The target is a DUF1659 domain-containing protein from Lysinibacillus.

Target sequence: MANENFLHATLRLKYVEGYNEQNEPTFTTKSYRNIAKTHSVEDLVAVAQGMASLSSQALAGIEKQETSELT

Starting nanobody, numbered sequentially along the chain: QVQLVESGGGLVQAGGSLRLSCAASERLSSFLAMGWFRQAPGKEREFVAAIEGKLGMTDYADSVKGRFTISRDNNKNTISLQMNSLKPEDTAVYYCAALHKGVISPSSEDDAHWGQGTQVTVSS

Predicted complex (target, then binder):
Amino acid sequence: MANENFLHATLRLKYVEGYNEQNEPTFTTKSYRNIAKTHSVEDLVAVAQGMASLSSQALAGIEKQETSELT
Amino acid sequence: QVQLVESGGGLVQAGGSLRLSCAASERLSSFLAMGWFRQAPGKEREFVAAIEGKLGMTDYADSVKGRFTISRDNNKNTISLQMNSLKPEDTAVYYCAALHKGVISPSSEDDAHWGQGTQVTVSS
Repeated sequence: MANENFLHATLRLKYVEGYNEQNEPTFTTKSYRNIAKTHSVEDLVAVAQGMASLSSQALAGIEKQETSELT
Repeated sequence: QVQLVESGGGLVQAGGSLRLSCAASERLSSFLAMGWFRQAPGKEREFVAAIEGKLGMTDYADSVKGRFTISRDNNKNTISLQMNSLKPEDTAVYYCAALHKGVISPSSEDDAHWGQGTQVTVSS
């Protein structure tokens, strides 16, 4: 029987860094490691909004990346 | 109204350490985030460090990473900034800031509560 075992997760905040020669936005990413599997999407969005509220750069996106072991 | 009171500033030689504290008039759980900003004479206020209110995750300006550590004590309603390996470039007035929960679309400067500031002076 196969199992999925959570290993870790990272919360990624994507900020507008500037604009390129085609006037398209460019981005920089801030990563927060050690996200527990038990943290809800609502809590993670609140974290992202809190961190972004103290930044001078505009928040463009919020991502969660999970890594699990399959056995 | 939320009150934030900073302490721990002073004069220190380069390479030295200081620990700043910020006492809040409310429980820290009332805030989406708290942090430290600094302003040197003739410069704009700049971000130093933040700790968000839900999970306690931290962030730092690149210029202070590895030297400064923000922490919180929920029992004392304080956040702290441990500043190690201080440089003359760290000389500034340091401000505690907090963003209260219940702000639906926060703006970082208009919606934040600010302390009065504490002077940190690093001599060469």

All structures and effects on binding described here are computed predictions, not measurements.

## Trial 1

With S107A and E109R in CDR3, the nanobody came out ahead of the starting design in the prediction and became the reference. The start could not be placed reliably on the target, but now R109 lay against target L54, while A107 made no consistent contact. Arginine's long stem can cover a hydrophobic side chain, though either edit may have helped.

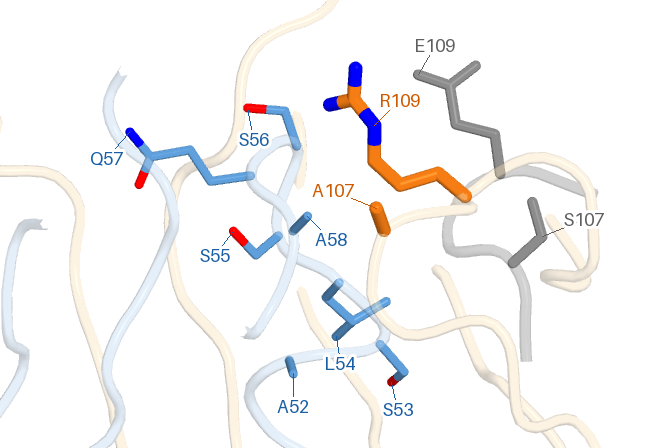
E109R and S107A near target S53, L54 and S55, with old side chains gray, new ones orange and target residues blue. Throughout, dashed lines are the polar contacts of just the one model drawn; the text follows the consensus of the predictions, so the two can differ.

## Trial 2

Predicted affinity was lower with L32S in CDR1 and E52Y in CDR2. In the reference, L32 rested on target G50, and E52 on target V47 and M51. The variant's placement was uncertain. Serine may have covered too little of this helix, or tyrosine may have crowded it.

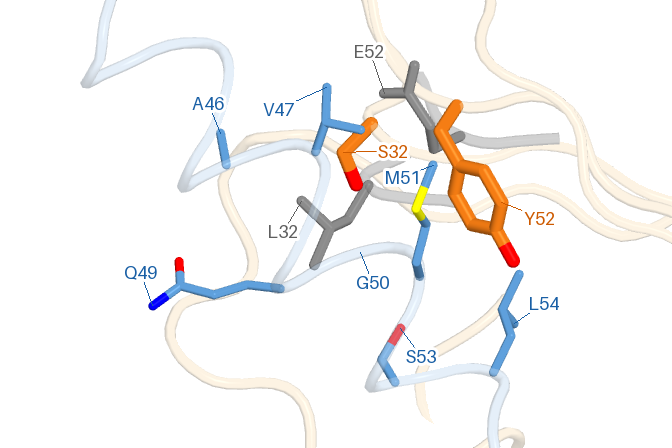
E52Y and L32S beside target V47, G50 and M51.

## Trial 3

The CDR2 pair M57I and D59Y was expected to make a weaker binder. M57 had nestled against target Y32, I35 and V47. D59 had formed a salt bridge with target K30, hydrogen-bonded to target Y32 and touched M51. No dependable complex emerged, perhaps because tyrosine cannot supply that negative charge.

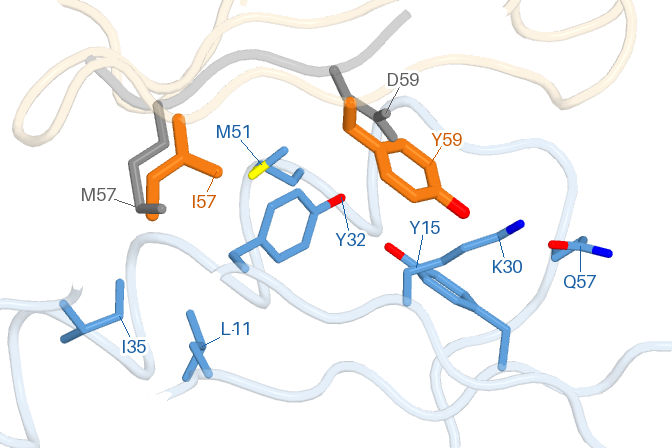
D59Y and M57I with target K30, Y32, I35 and M51.

## Trial 4

E52M, made alone, fell behind in the prediction. Methionine might seem a natural partner for target V47 and M51, which the glutamate had touched, yet the binding arrangement became uncertain. Hydrophobic character alone was evidently not enough here.

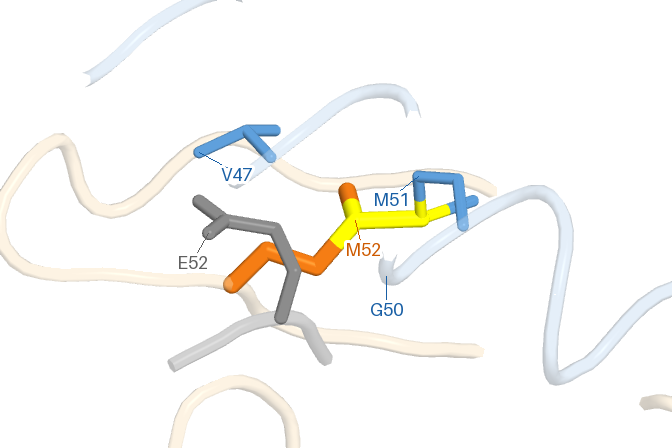
E52M facing target V47, G50 and M51.

## Trial 5

M57F with S108N left predicted affinity about the same, and the reference stayed. Phenylalanine kept the contacts with target I35 and V47 but lost Y32. In CDR3, asparagine grazed target S53 as serine had. Position 57 seemed able to take another large hydrophobic residue.

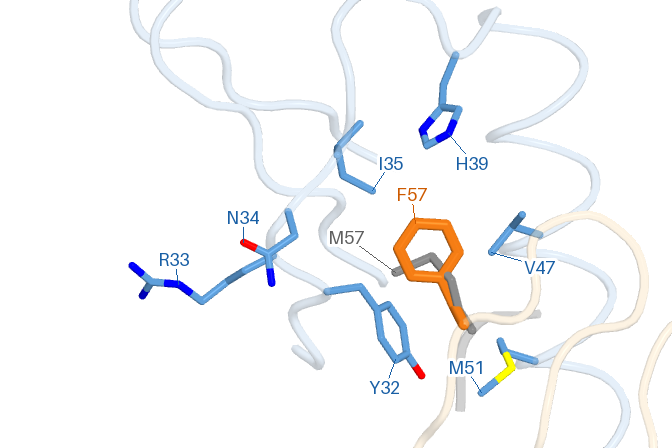
M57F among target Y32, I35 and V47.

## Trial 6

A weaker binder was expected from L32E with R109H. The old residues had covered target G50 and L54 respectively, and the variant found no reliable placement. A charge against the bare glycine surface could be costly, as could histidine's shorter reach.

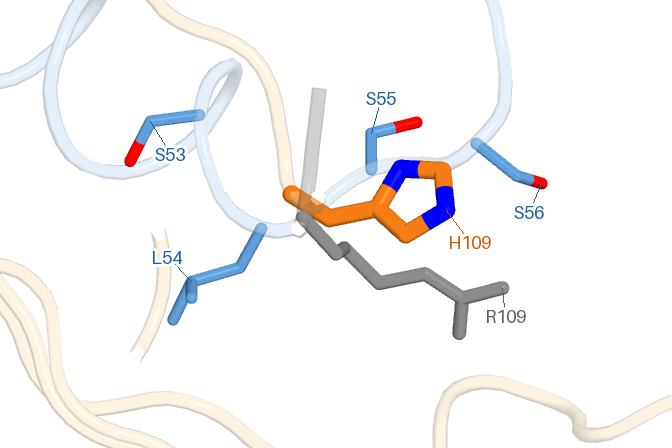
R109H near target S53, L54 and S55.

## Trial 7

A33L in CDR1, together with A107E, lowered predicted affinity. A33 had fitted against target G50 and L54, whereas A107 had no regular partner. The variant could not be positioned with confidence, possibly because leucine needed more room than the helix allowed.

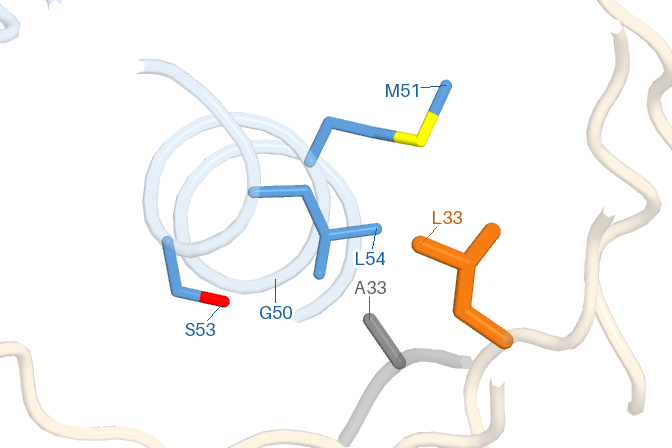
A33L beside target G50 and L54.

## Trial 8

L55Y in CDR2 and R109W came out behind in the prediction. L55 had leaned on target H39 and V47, and R109 on target L54. With two bulky rings in their place, the complex was poorly defined; either ring might have been the wrong shape.

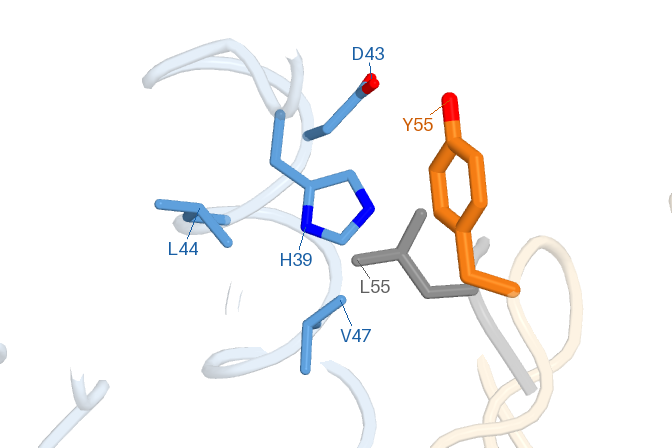
L55Y near target H39, D43 and V47, with the variant laid onto the earlier design's pose.

## Trial 9

For D59L with S108T, predicted affinity was lower. S108 had only brushed target S53, but leucine at 59 could make neither the salt bridge to target K30 nor the hydrogen bond to Y32. That loss seems the likelier reason the placement became unreliable.

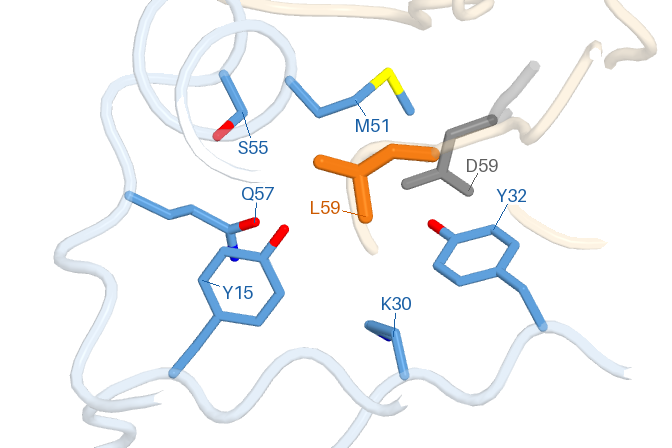
D59L with target K30, Y32 and M51.

## Trial 10

The single CDR3 edit L99K was expected to give a much stronger binder, and it became the reference. Lysine lay against target S53, just as leucine had. Elsewhere, binder L32 gained contact with target S53, and R109 with target S55. A flexible side chain with a polar tip may suit this serine better, although these modest changes do not fully explain so large a gain.

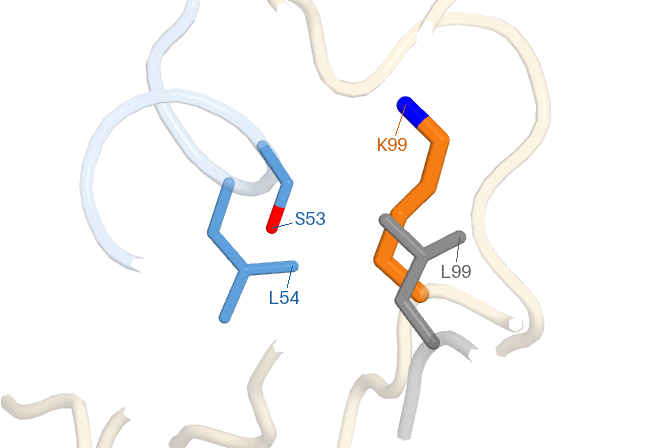
L99K beside target S53 and L54.

## Trial 11

Predicted affinity rose with A50V and E52T in CDR2, and both were carried forward. Alanine had skimmed target L54; valine also reached lightly to G50 and M51. Threonine kept glutamate's contacts with target V47, G50 and M51, without bringing a charge to that nonpolar patch. The two contacts gained in trial 10 disappeared. A closer fit to the helix is plausible, but neither edit was tested alone.

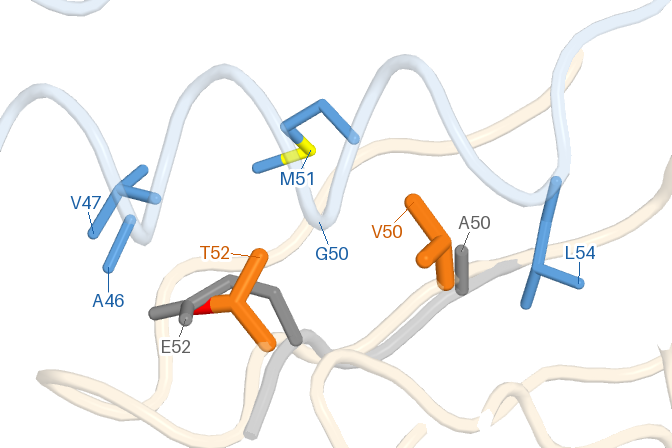
E52T and A50V facing target V47, G50, M51 and L54.

## Trial 12

G35E in CDR1 and L55F put the design far behind in the prediction. G35 had been just within reach of target L54, and L55 had sat against target H39, D43 and V47. No trustworthy arrangement remained. A charge beside the target's leucine, or a ring at 55, could have disturbed the fit.

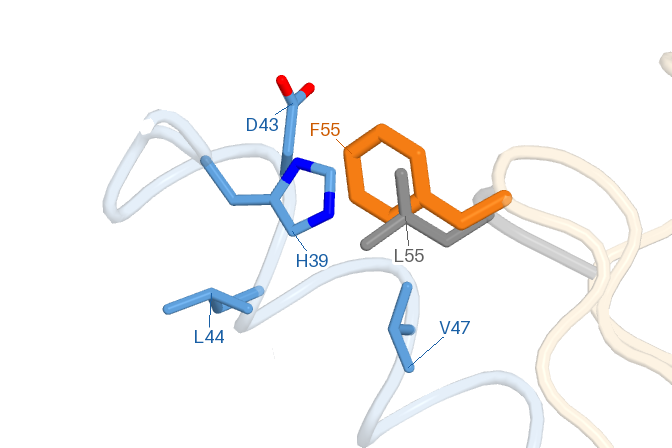
L55F near target H39, D43 and V47.

## Trial 13

The CDR3 edits P106A and A112L yielded what was expected to be a stronger binder, the new reference. A106 met target Q49, where proline had lacked a stable contact, and L112 lightly touched target S53 as well as L54. Binder F47 and V50 now pressed on target L54, though A33 let go of it, and A107 reached target L59. Removing proline's constraint may have let the loop settle, but the edits share the credit.

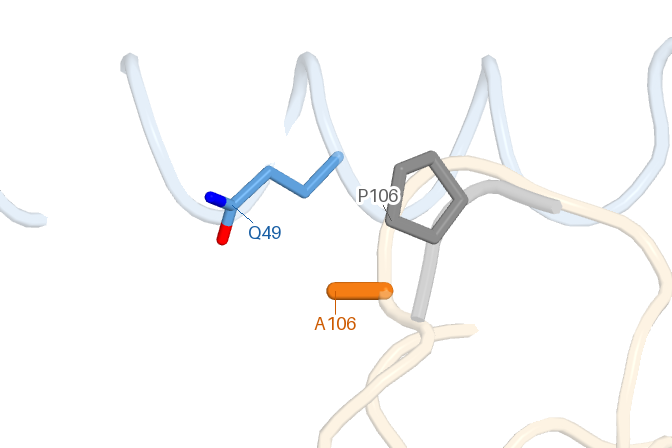
P106A near target Q49, with the old binder laid onto the new pose.

## Trial 14

Predicted affinity was far lower with T52Y and T58R in CDR2. T52 had fitted against target V47, G50 and M51, while T58 only grazed target Y32 and M51. As in trial 2, a variant with tyrosine at 52 had no clear placement, suggesting limited room there.

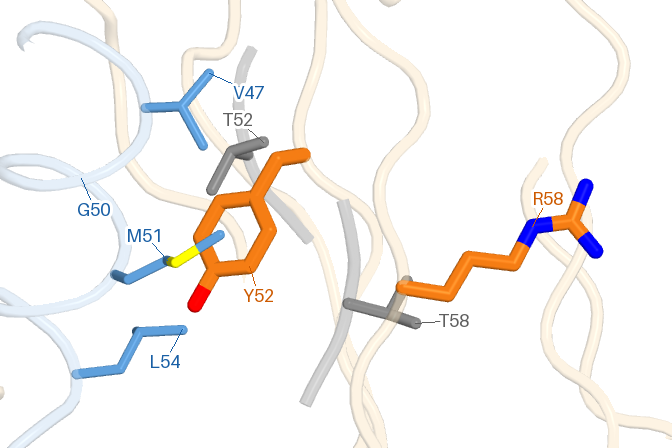
T52Y and T58R with target V47, G50 and M51.

## Trial 15

G35D with S108I was expected to be a much weaker binder. Aspartate skimmed target L54 as glycine had, and isoleucine made firmer contact with target S53. However, binder F37 and R109 both lost target L54, and A107 lost target L59. Together with trial 12, this suggests that an acid at 35 unsettles the residues around the target's leucine.

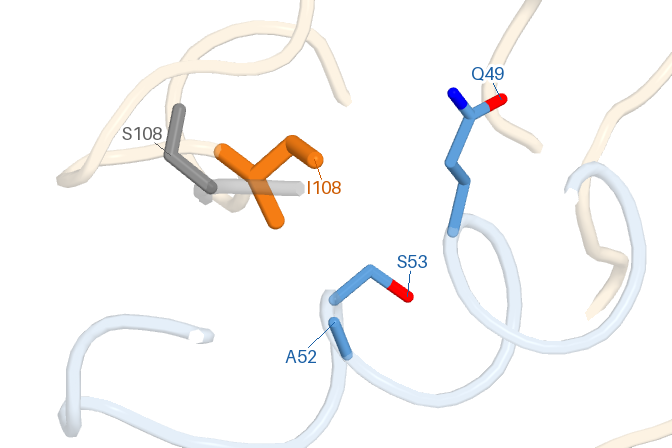
S108I beside target Q49, A52 and S53.

## Trial 16

T52V and D59E, both conservative edits, came out far behind in the prediction, and the complex became uncertain. Valine matches threonine's size against target V47, G50 and M51, but lacks its hydroxyl. Glutamate keeps the charge, but its extra carbon may have spoiled the geometry with target K30 and Y32. Either could be responsible.

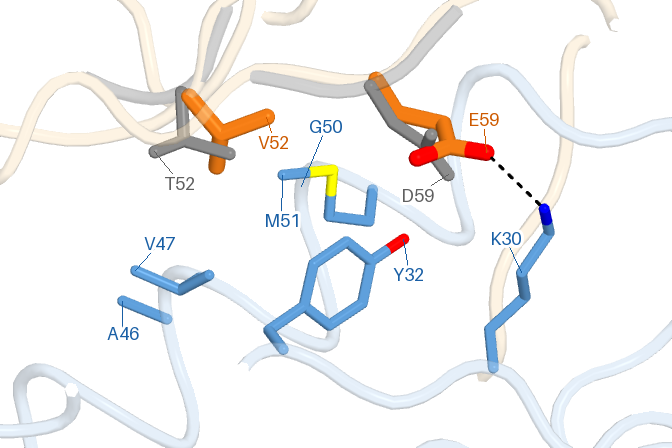
D59E and T52V with target K30, Y32, V47 and M51.

## Trial 17

On its own, A107E made no real difference to predicted affinity and was not kept. Glutamate retained the contact with target L59 and added Q49. This tolerance points toward A33L as the problem in trial 7, though the reference had changed since then.

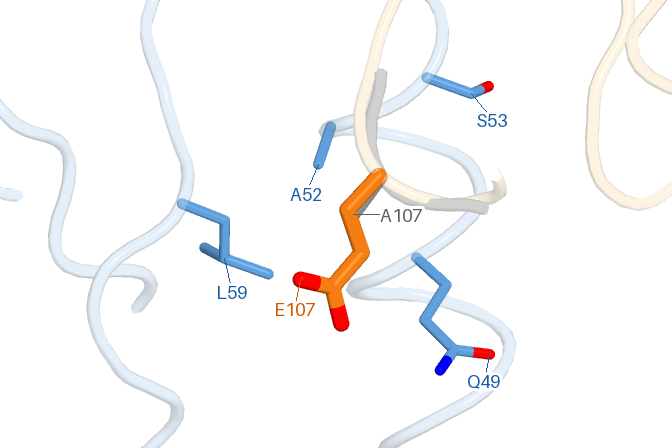
A107E near target Q49 and L59.

## Trial 18

I104V in CDR3 finished about level with the reference in the prediction and was set aside. Neither residue touched the target consistently. Binder A107 lost its contact with target L59, which therefore seemed to matter little.

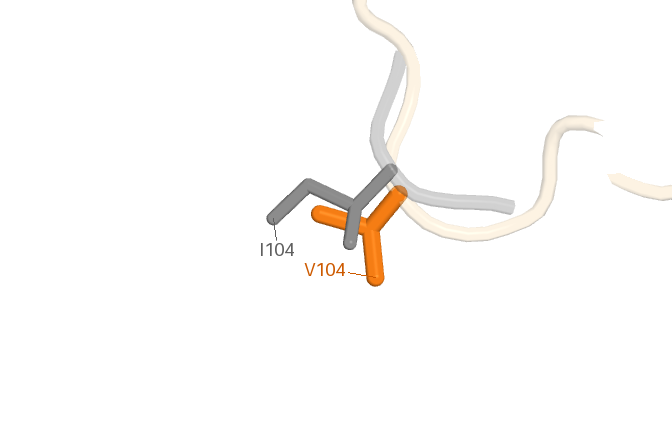
I104V, with no target residue close enough to be drawn.

## Trial 19

With M34I in CDR1 and L55H, predicted affinity fell sharply. Residue 34 still just brushed target L54. Histidine kept leucine's contacts with target H39, D43 and V47, even adding a hydrogen bond to D43. Yet binder K54 lost target A46, A107 lost target L59, and R109 lost target L54. The new bond apparently could not offset a wider shift, which either edit might have caused.

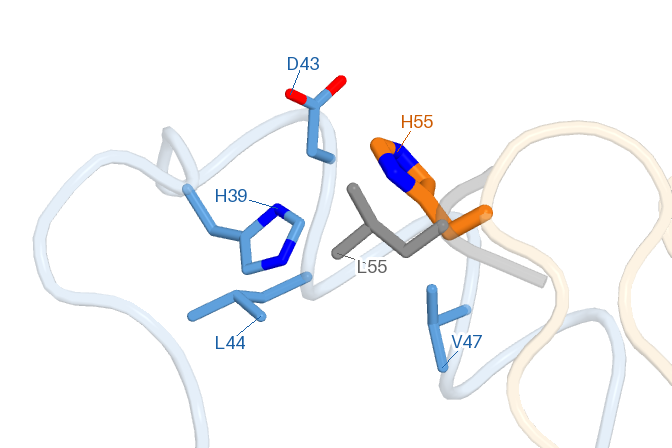
L55H among target H39, D43 and V47.

## What the predictions favor

The best design came from trial 13 and carried A50V, E52T, L99K, P106A, S107A, E109R and A112L. It had a confidently modelled interface and was expected to be a much stronger binder than the start.

Final sequence: QVQLVESGGGLVQAGGSLRLSCAASERLSSFLAMGWFRQAPGKEREFVAVITGKLGMTDYADSVKGRFTISRDNNKNTISLQMNSLKPEDTAVYYCAAKHKGVISAASRDDLHWGQGTQVTVSS

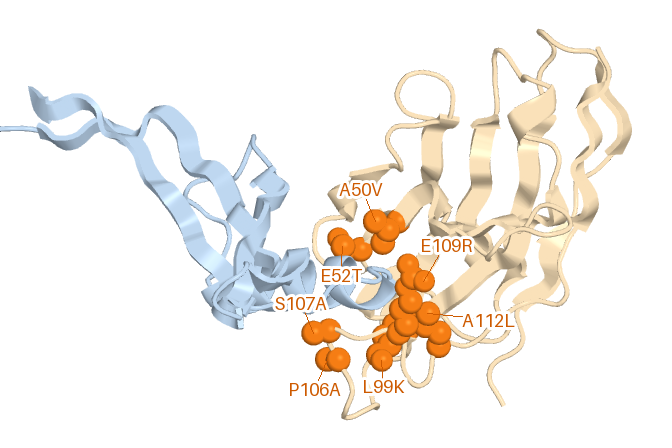
The final complex, with the target pale blue, the binder pale orange and side chains that differ from the start as orange spheres.

The predictions favor close, mostly nonpolar cover for the target helix from D43 to L54. Binder L32, little A33 and compact T52 lie over target G50, while L55 and M57 supply hydrophobic side chains around target V47. Binder F37, F47 and V50 gather around target L54. R109 joins them, hydrogen-bonding to the backbone of target L54 and S55.

Charges are favored at particular spots: aspartate at binder 59 for target K30 and Y32, and lysine at binder 54 for target D43. Lysine at binder 99, against target S53, was the one edit shown alone to raise predicted affinity greatly. Binder positions 104 and 107 appear more forgiving.

The predictions argue against long or bulky residues in place of T52, rings at 55, acids at 35, enlarging A33, and replacing L32, D59 or R109. Most of these warnings rest on paired edits, so they are tentative. An added contact is a poor guide on its own, especially when it comes with a loss of cover over target L54.